# Nanobody variants against a PqqD family protein

The target is a PqqD family protein from Actinomycetes.

Target sequence: MTIEQAPVRTVYALEPDVRIRPLPEWAGALVYTPHSPDLHYLNTTAWTVLELCPGRTRDELAEAFVEFVGDTGVEPEQARELLADTVATLRKQHIIAETG

Starting nanobody, numbered sequentially along the chain: QVQLQESGGGLVQAGGSLRLSCAASGSISRFFSLGWYRQAPGKQRELVAHSFLRSYTDYADSVKGRFTISRDNAKNTVYLQMNSLKPEDTAVYYCNALRILGDDANVEYWGQGTQVTVSS

Here is the predicted structure of the unmutated complex.
């Protein structure tokens, strides 16, 4: 076994078998979580965060979201707080998890 | 403040093709949605195509299979490829974009429109 190993990279991913149905008329999406069976409505922000999540670390997601809402009058600290609340909700709903 | 500018409209014979372009003054990767609407004389403006985030598209039934929306993030441009054009596709075509402002507000942007005329 080598002594020097690459750092473990913890990234967000969708929970298994999660299904997403966009609702264009509402600027949102329905998400079905079959393994904790429930149907969730995601507003525009939550759907955006969900789409930014896969394959990103916590820091990468924060940078992407802050950039995504940048120059709209939302301060970076406000964006990070909104992101943290949104991620917490998506995790509680069993829509996303961290891996690695 | 984002500005959208359409181009590529014109006169084309039925069965022909046109490609509309919509250049944005900022990064299109920051838009929640980008889309195309059209309005023919005496009619209400109607959706033609939406591109949501990176991966989701939606089309009006009347154009499905003939029109394709696409993005070029490097050029900050969204396209509408229009094939098998029919006289009923004659309209002013408008580019539309939506940005989120936060949890409870969005802002919508519209271009000035470009005329497409399909002759038989």
């Amino acid at each position: 076994m080598t002594i020097e190993q690459a750092p473990v990279r913890t990234v967000y991913a969708l929970e298994p078998d999660v299904r997403i149905r966009p609702l264009p008329e509402w600027a949102g999406a329905l998400v079905y979580t079959p393994h904790s069976p429930d149907l969730h409505y995601l507003n525009t922000t939550a759907w955006t965060v969900l789409e930014l999540c896969p394959g990103r670390t916590r820091d990468e997601l924060a940078e992407a979201f802050v950039e995504f809402v940048g120059d709209t009058g939302v301060e970076p600290e406000q964006a990070r707080e909104l992101l943290a609340d949104t991620v917490a909700t998506l995790r509680k709903q069993h829509i996303i998890a961290e891996t690695g | 403040q984002v500005q959208l500018q359409e181009s590529g409209g014109g006169l084309v014979q039925a069965g022909g093709s046109l490609r509309l372009s919509c250049a944005a003054s900022g990064s299109i990767s920051r838009f929640f949605s980008l889309g195309w609407y059209r309005q023919a004389p005496g009619k209400q403006r109607e959706l033609v195509a939406h591109s949501f985030l990176r991966s989701y598209t939606d089309y009006a039934d009347s154009v499905k299979g003939r029109f394709t929306i696409s993005r070029d993030n490097a050029k900050n441009t969204v396209y509408l490829q229009m094939n098998s054009l029919k006289p009923e596709d004659t309209a002013v075509y408008y580019c539309n974009a939506l940005r989120i402002l936060g949890d409870d507000a969005n802002v919508e942007y519209w271009g000035q429109g470009t005329q497409v005329t399909v002759s038989s």

All structures and changes in binding described here are predictions, not measurements.

## CDR2 and its neighbouring loops

The L34V/R54H variant is predicted to engage the target more strongly than the starting design. Binder position 34, in CDR1, makes no steady contact with either side chain. In CDR2, R54 also had no steady partner, whereas H54 packs against target E51 and hydrogen-bonds to it. The compact polar ring plausibly suits this glutamate, although an internal effect of V34 cannot be excluded. This variant becomes the running best.

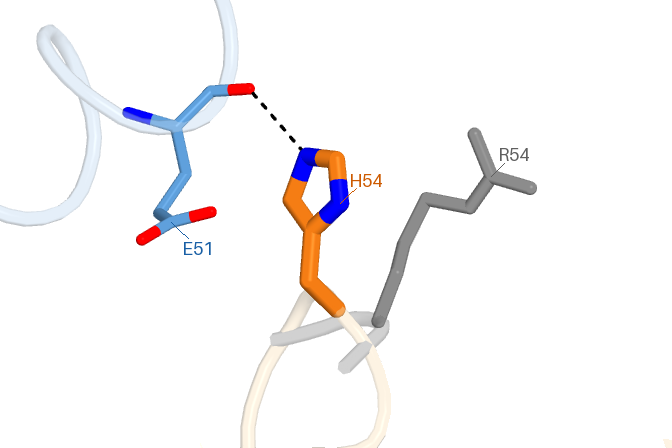
R54H beside target E51, with the old side chain in gray, the new one in orange and target residues in blue. These views use one predicted model apiece and draw its polar contacts as dashes; only those that persist from model to model count as bonds in the text.

With S33V/D104N, the binder is expected to bind far less readily, and the pair is dropped. No reliable complex emerges. Binder S33 in CDR1 had no steady target contact, while D104 in CDR3 hydrogen-bonded to target N43. Asparagine can still form hydrogen bonds, so the contacts offer no clear explanation. A branched valine might disturb the binder's own structure.

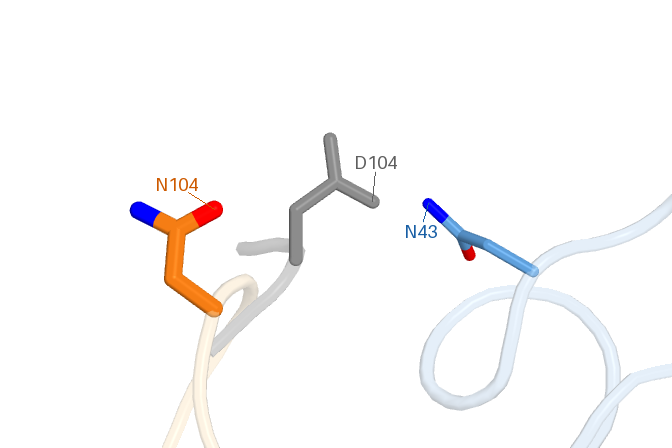
D104N beside target N43.

L53F/L101E seems to leave predicted affinity intact. In CDR2, F53 retains the leucine's packing against target E51 and F68 but exchanges T48 for L52. In CDR3, L101 rested on target T72, whereas E101 only grazes T72 and V74. The backbone of binder I100 gains a hydrogen bond to T72. These gains and losses may cancel, and the running best is unchanged.

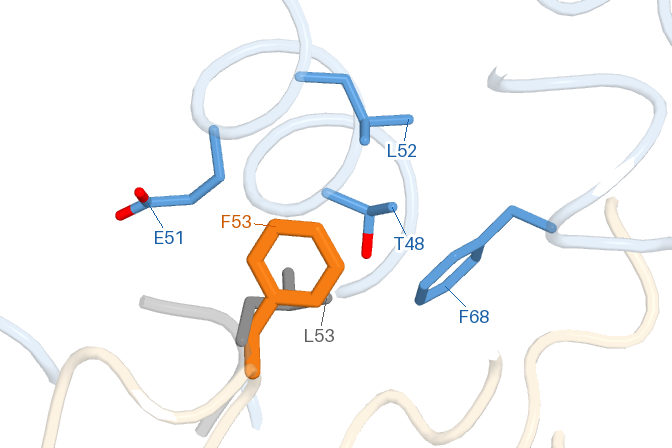
L53F with target T48, E51, L52 and F68.

The L53W/Y56D variant engages the target far more weakly than the running best in the model, and its placement is uncertain. Both mutations lie in CDR2. Tryptophan may be too large for the leucine's site against target T48, E51 and F68. Aspartate replaces a ring that lay on target P22 and W47 with a negative charge in the vicinity of target E51. Either could be responsible, and neither is kept.

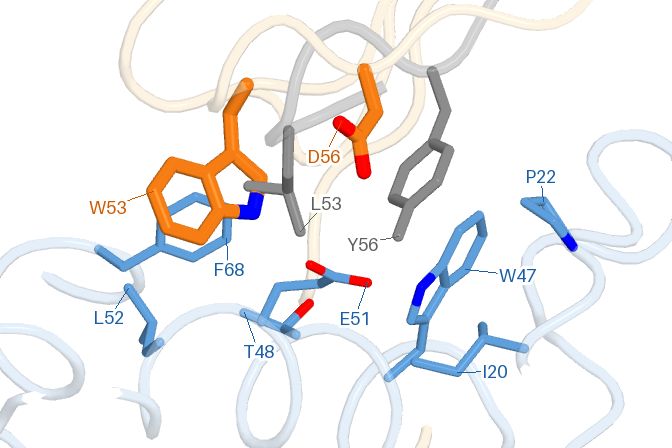
L53W/Y56D among target residues including P22, W47, E51 and F68.

## CDR1 and CDR3 along the target helices

Carrying S33V/H54R/I100L, the binder is predicted to bind much less readily and is set aside. The model finds no dependable arrangement for it. H54R removes the histidine that bonded to target E51, and I100L reshapes a CDR3 side chain lying against target T44, T48, F68 and V69. S33V has now appeared in both this variant and an earlier one that could not be placed, which casts suspicion on it without isolating it.

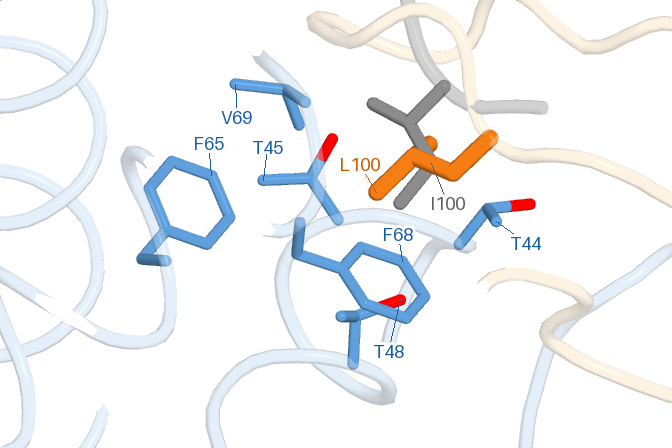
I100L with target T44, T45, T48, F65, F68 and V69.

S29T/F31Y seems to diminish computed affinity and is not adopted. Both CDR1 positions merely brush target F68, before and after mutation. Elsewhere, binder R99 loses its hydrogen bond to the backbone of target G70. The added methyl and hydroxyl groups find no new partner and may shift the loops, but the contacts explain little.

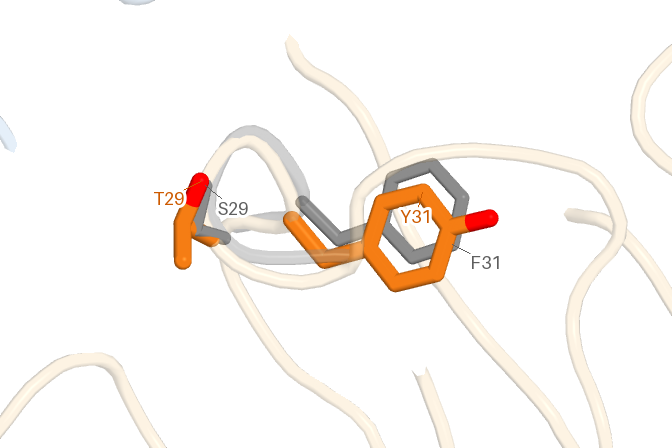
S29T/F31Y, with no target residue near enough to be drawn.

The F32W/L53Y/L101Y variant is modelled as engaging the target far less strongly than the running best, with no trustworthy binding geometry. Binder F32 in CDR1 had packed against target A27, T44 and W47, L53 against T48, E51 and F68, and L101 against T72. Every replacement is a larger aromatic residue, so crowding is a reasonable inference, although its location is unresolved. The variant is discarded.

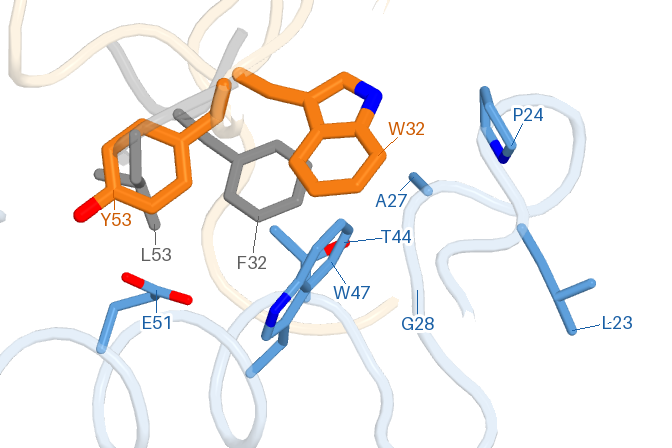
F32W/L53Y among target residues including A27, T44, W47 and E51.

With F31W/Y56K/I100M, the binder is expected to bind far less readily, and the running best stands. This complex is also too uncertain to yield contacts. W31 adds bulk where the binder scarcely reached target F68, and K56 removes the ring from target P22 and W47. M100 puts a flexible, unbranched chain in a site that held a branched one. Their separate costs are unknown.

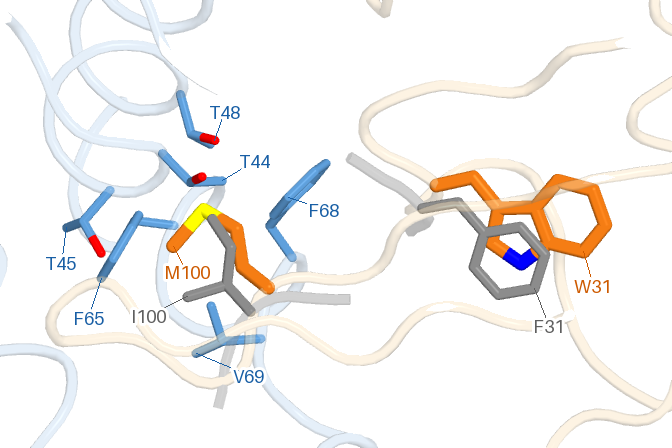
I100M and F31W with target T44, T45, T48, F65, F68 and V69.

R30K/I100L/D104N seems to enhance predicted affinity and becomes the running best. In CDR1, K30 keeps the arginine's salt bridge to target D71 and also engages target E67, through a salt bridge, packing and a hydrogen bond to its backbone. A positive charge suits this acidic patch. L100 retains target T44, T48 and V69 and trades F68 for T45 and F65, suggesting that its branch point fits the site differently. N104 exchanges the bond to target N43 for one to T45 and packs on L82.

Nearby, binder N106 gains packing and a hydrogen bond with target T44, and D103 reaches target V74. Binder L53 loses target T48, and R99 loses its bond to the F68 backbone. No single mutation can take the credit. However, I100L and D104N are evidently acceptable here, which strengthens the case against S33V, their earlier companion.

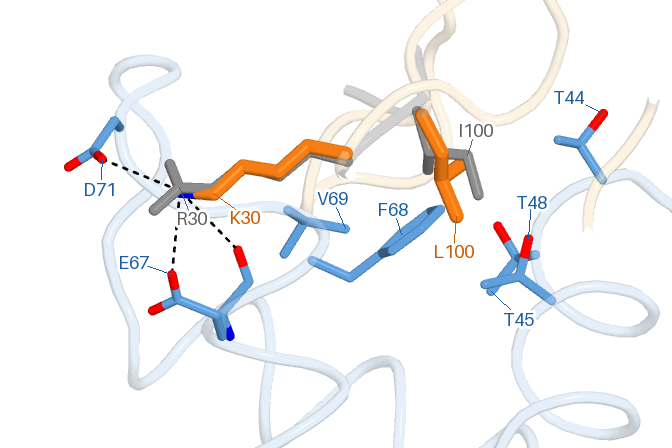
I100L and R30K among target residues including T44, T48, E67, V69 and D71.

## Around target W47 and T44

The F32Q/D103H variant is predicted to engage the target less strongly than the running best and is not retained. Binder Q32 keeps target W47, gives up A27 and T44, packs on T48 and hydrogen-bonds to E51. H103 in CDR3 contacts target Q78 instead of V74. Among the accompanying shifts, binder L98 reaches target A27 and Y56 leaves W47. Burying a polar amide beside the tryptophan may cost more than the new bond returns, though H103 could also be responsible.

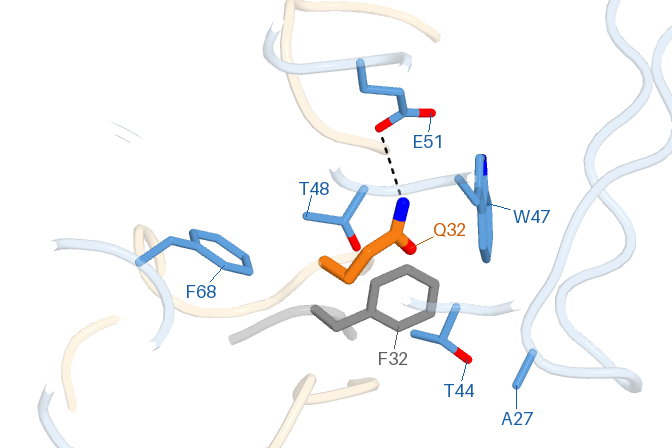
F32Q with target A27, T44, W47, T48, E51 and F68.

Given F32L/H54R, the binder is expected to bind about as before, so the running best remains. Binder L32 packs against target W47 and T48 and vacates A27 and T44, while binder L98 picks up A27 and W47. R54 lies against target E51 and P54 and bonds to E51 through its own backbone. Binder Y56 loses target W47, and CDR3 loses contacts with G70 and V74. Neither the aromatic ring at 32 nor the histidine at 54 appears indispensable.

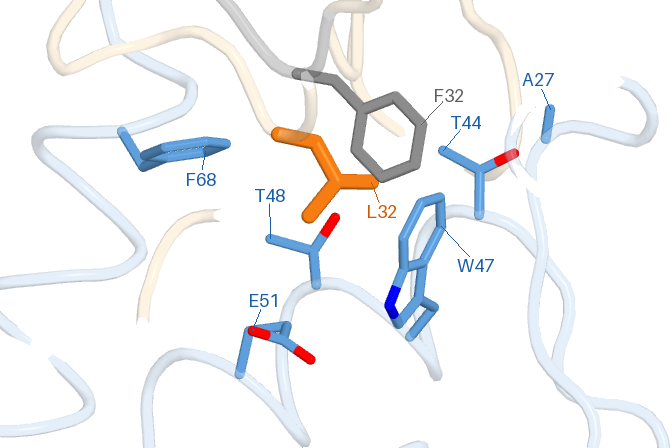
F32L with target A27, T44, W47, T48, E51 and F68.

G102S/N104T seems to diminish computed affinity sharply and is rejected. Binder G102 in CDR3 sat loosely beside target V69, T72, V74, Q78, A79 and L82, whereas S102 only skims T45 and L82. T104 has no steady contact, forfeiting the asparagine's bond to target T45 and packing on L82. Binder K30 also loses its salt bridge to target E67, and D103 leaves V74. The loop may need glycine's flexibility, the reach of asparagine, or both.

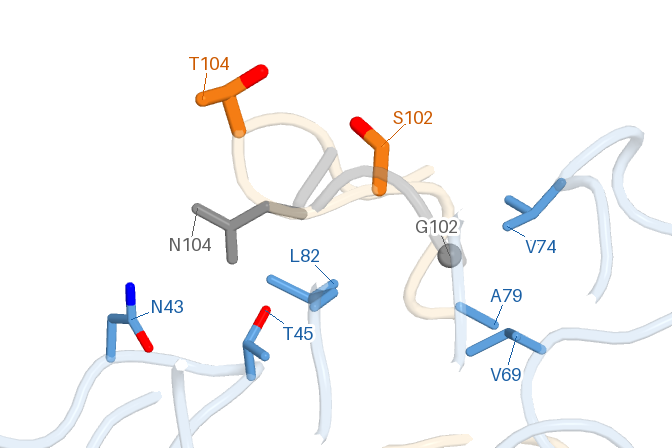
G102S/N104T with target N43, T45, V69, V74, A79 and L82.

The S29V/F32L/N104T variant is modelled as engaging the target far more weakly than the running best, and it too is dropped. No credible complex is obtained. Binder S29 had only brushed target F68, and F32L was tolerated earlier. Suspicion therefore falls on N104T, which again removes the side chain that contacted target T45 and L82, although V29 may contribute.

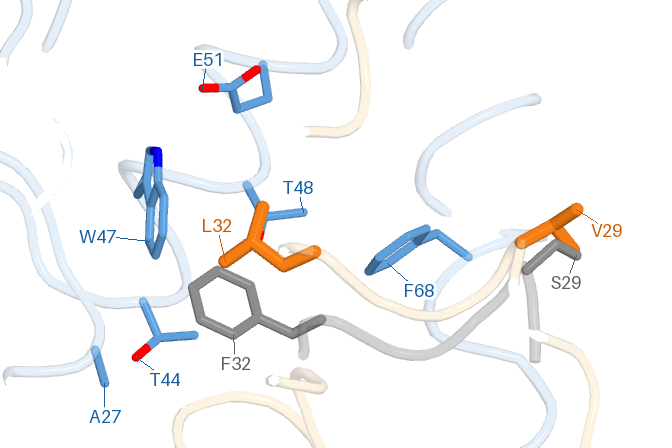
F32L and S29V with target A27, T44, W47, T48, E51 and F68.

With L100I/N106T, the binder is predicted to bind less readily, and neither CDR3 mutation is kept. I100 regains target F68 but loses T45, F65 and V69. T106 hardly reaches target T44, where asparagine both packed and hydrogen-bonded. Binder L53 and R99 recover earlier contacts, while D103 and N104 lose target V74 and L82, respectively. The result is consistent with a preference for leucine at 100, but the loss at 106 could equally explain it.

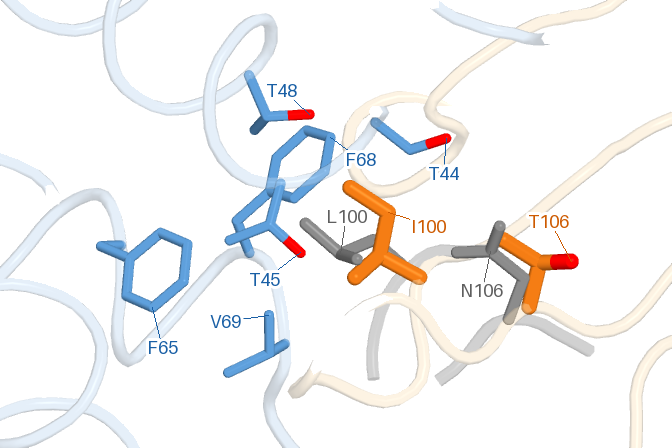
L100I/N106T with target T44, T45, T48, F65, F68 and V69.

F32L/N106Y seems to enhance modelled affinity, and this variant becomes the running best. Binder L32 packs against target W47, T48 and E51. Y106 gives up the hydrogen bond to target T44 but packs against both T44 and A27, the residues that F32 vacates. The smaller leucine may thus make room for a ring supplied by CDR3. Since F32L brought no gain alongside H54R, the tyrosine or the pairing is the likelier source of the benefit.

In CDR2, L53 gains target L52, while H54 reaches target P54 and bonds to E51 through its own backbone. Binder Y56 loses target W47, and CDR3 again releases G70 and V74.

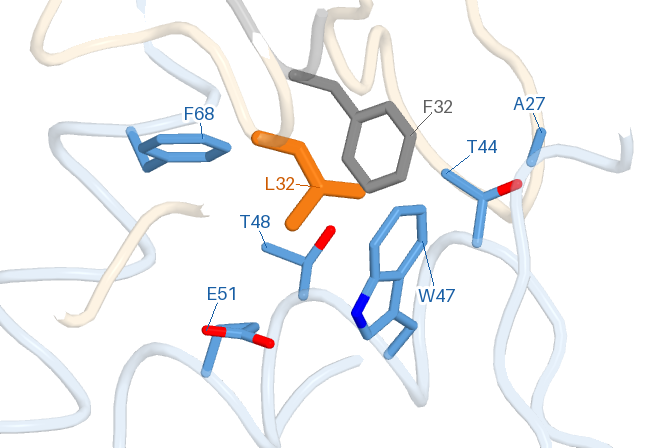
F32L with target A27, T44, W47, T48, E51 and F68.

## The flanks near target F68 and P24

The F31M/L53M variant is predicted to engage the target less strongly than the running best and is set aside. Binder M31, like the phenylalanine, only grazes target F68. M53 retains target E51, L52 and F68 and adds T48, but neighbouring H54 loses its backbone bond to E51 and its packing on P54. The flexible methionine may seat CDR2 less well, or F31 may have a structural role within the binder.

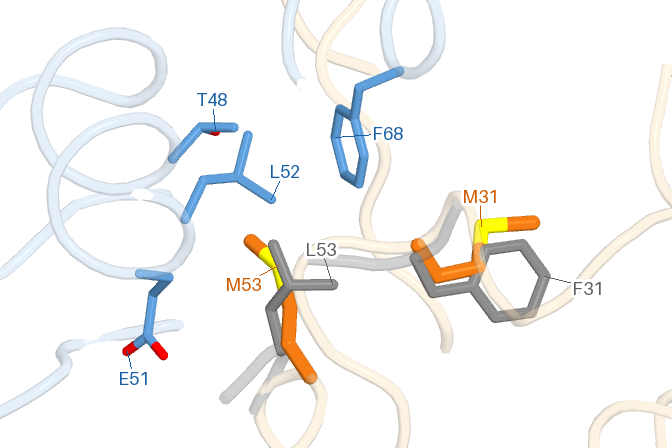
L53M and F31M with target T48, E51, L52 and F68.

Carrying S29V/E108M, the binder is expected to bind much as before, and the running best is retained. Binder position 29 remains in glancing contact with target F68. In CDR3, E108 barely reached target P24, whereas M108 packs on E25. Binder S55 also gains backbone and side-chain hydrogen bonds to target E51. Removing a negative charge near E25 is chemically reasonable, yet the new contacts bring no clear net gain.

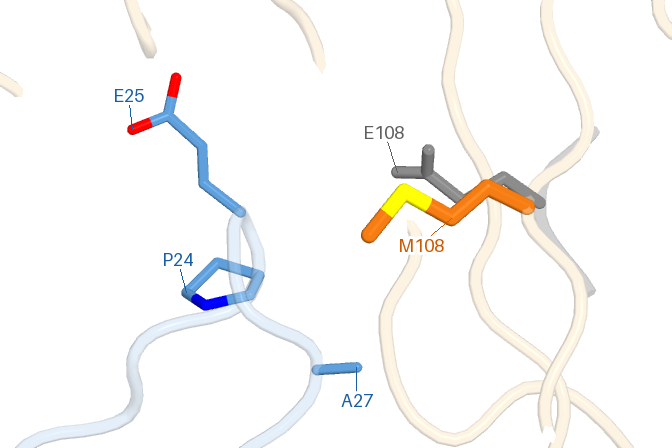
E108M with target P24, E25 and A27.

F52Y/E108F seems to enhance predicted affinity and is carried forward. In CDR2, Y52 preserves the phenylalanine's packing against target P22, P24 and W47, with no evident partner for its hydroxyl. F108 spreads across target P24, E25 and A27, a broader surface than methionine covered. Aromatic rings often pack well against proline, making F108 a plausible contributor, although it is not isolated from Y52. Binder S55 again bonds to target E51, but it also did so in the preceding neutral variant.

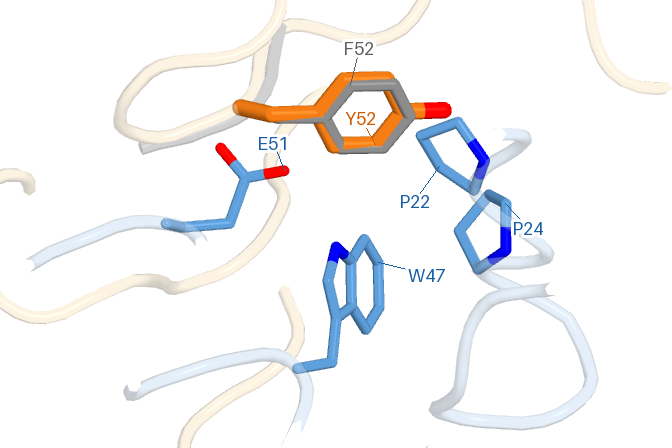
F52Y with target P22, P24, W47 and E51.

## The interface as a whole

The best design carries R30K/F32L/L34V/F52Y/R54H/I100L/D104N/N106Y/E108F. It has a confidently modelled interface and is predicted to bind far better than the starting nanobody.

Final sequence: QVQLQESGGGLVQAGGSLRLSCAASGSISKFLSVGWYRQAPGKQRELVAHSYLHSYTDYADSVKGRFTISRDNAKNTVYLQMNSLKPEDTAVYYCNALRLLGDNAYVFYWGQGTQVTVSS

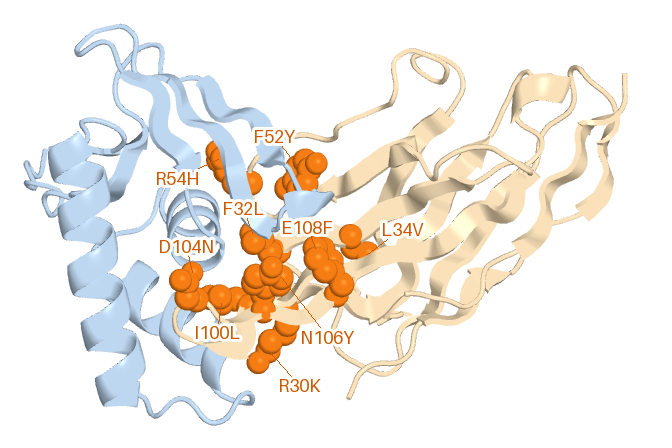
The final complex, with the target in pale blue, the binder in pale orange and side chains that differ from the start as orange spheres.

The predictions favor medium-sized hydrophobic side chains against the target's helices. Binder L32 covers target W47, T48 and E51, L53 covers E51, L52 and F68, and L100 lies among T44, T45, T48, F65 and V69. Aromatic rings are favored on the adjoining surface, with binder Y52 on target P22, P24 and W47, Y106 on A27 and T44, and F108 on P24, E25 and A27. Binder L47, H50 and L98 add packing around target P24, A27 and W47.

The polar target residues are met by complementary groups. Positive side chains at binder 30 and 99 pair with target D71, binder H54 and S55 hydrogen-bond to target E51, and binder N104 bonds to target N43 and T45.

The predictions argue against variants with valine at binder 33, threonine at 104, serine at 102, a charge at 56, tryptophan or glutamine at 32, or tryptophan, tyrosine or methionine at 53. Every variant that replaces binder F31 also fares worse, despite its slight target contact. Because these mutations all occur in combinations, they are cautions rather than established individual effects.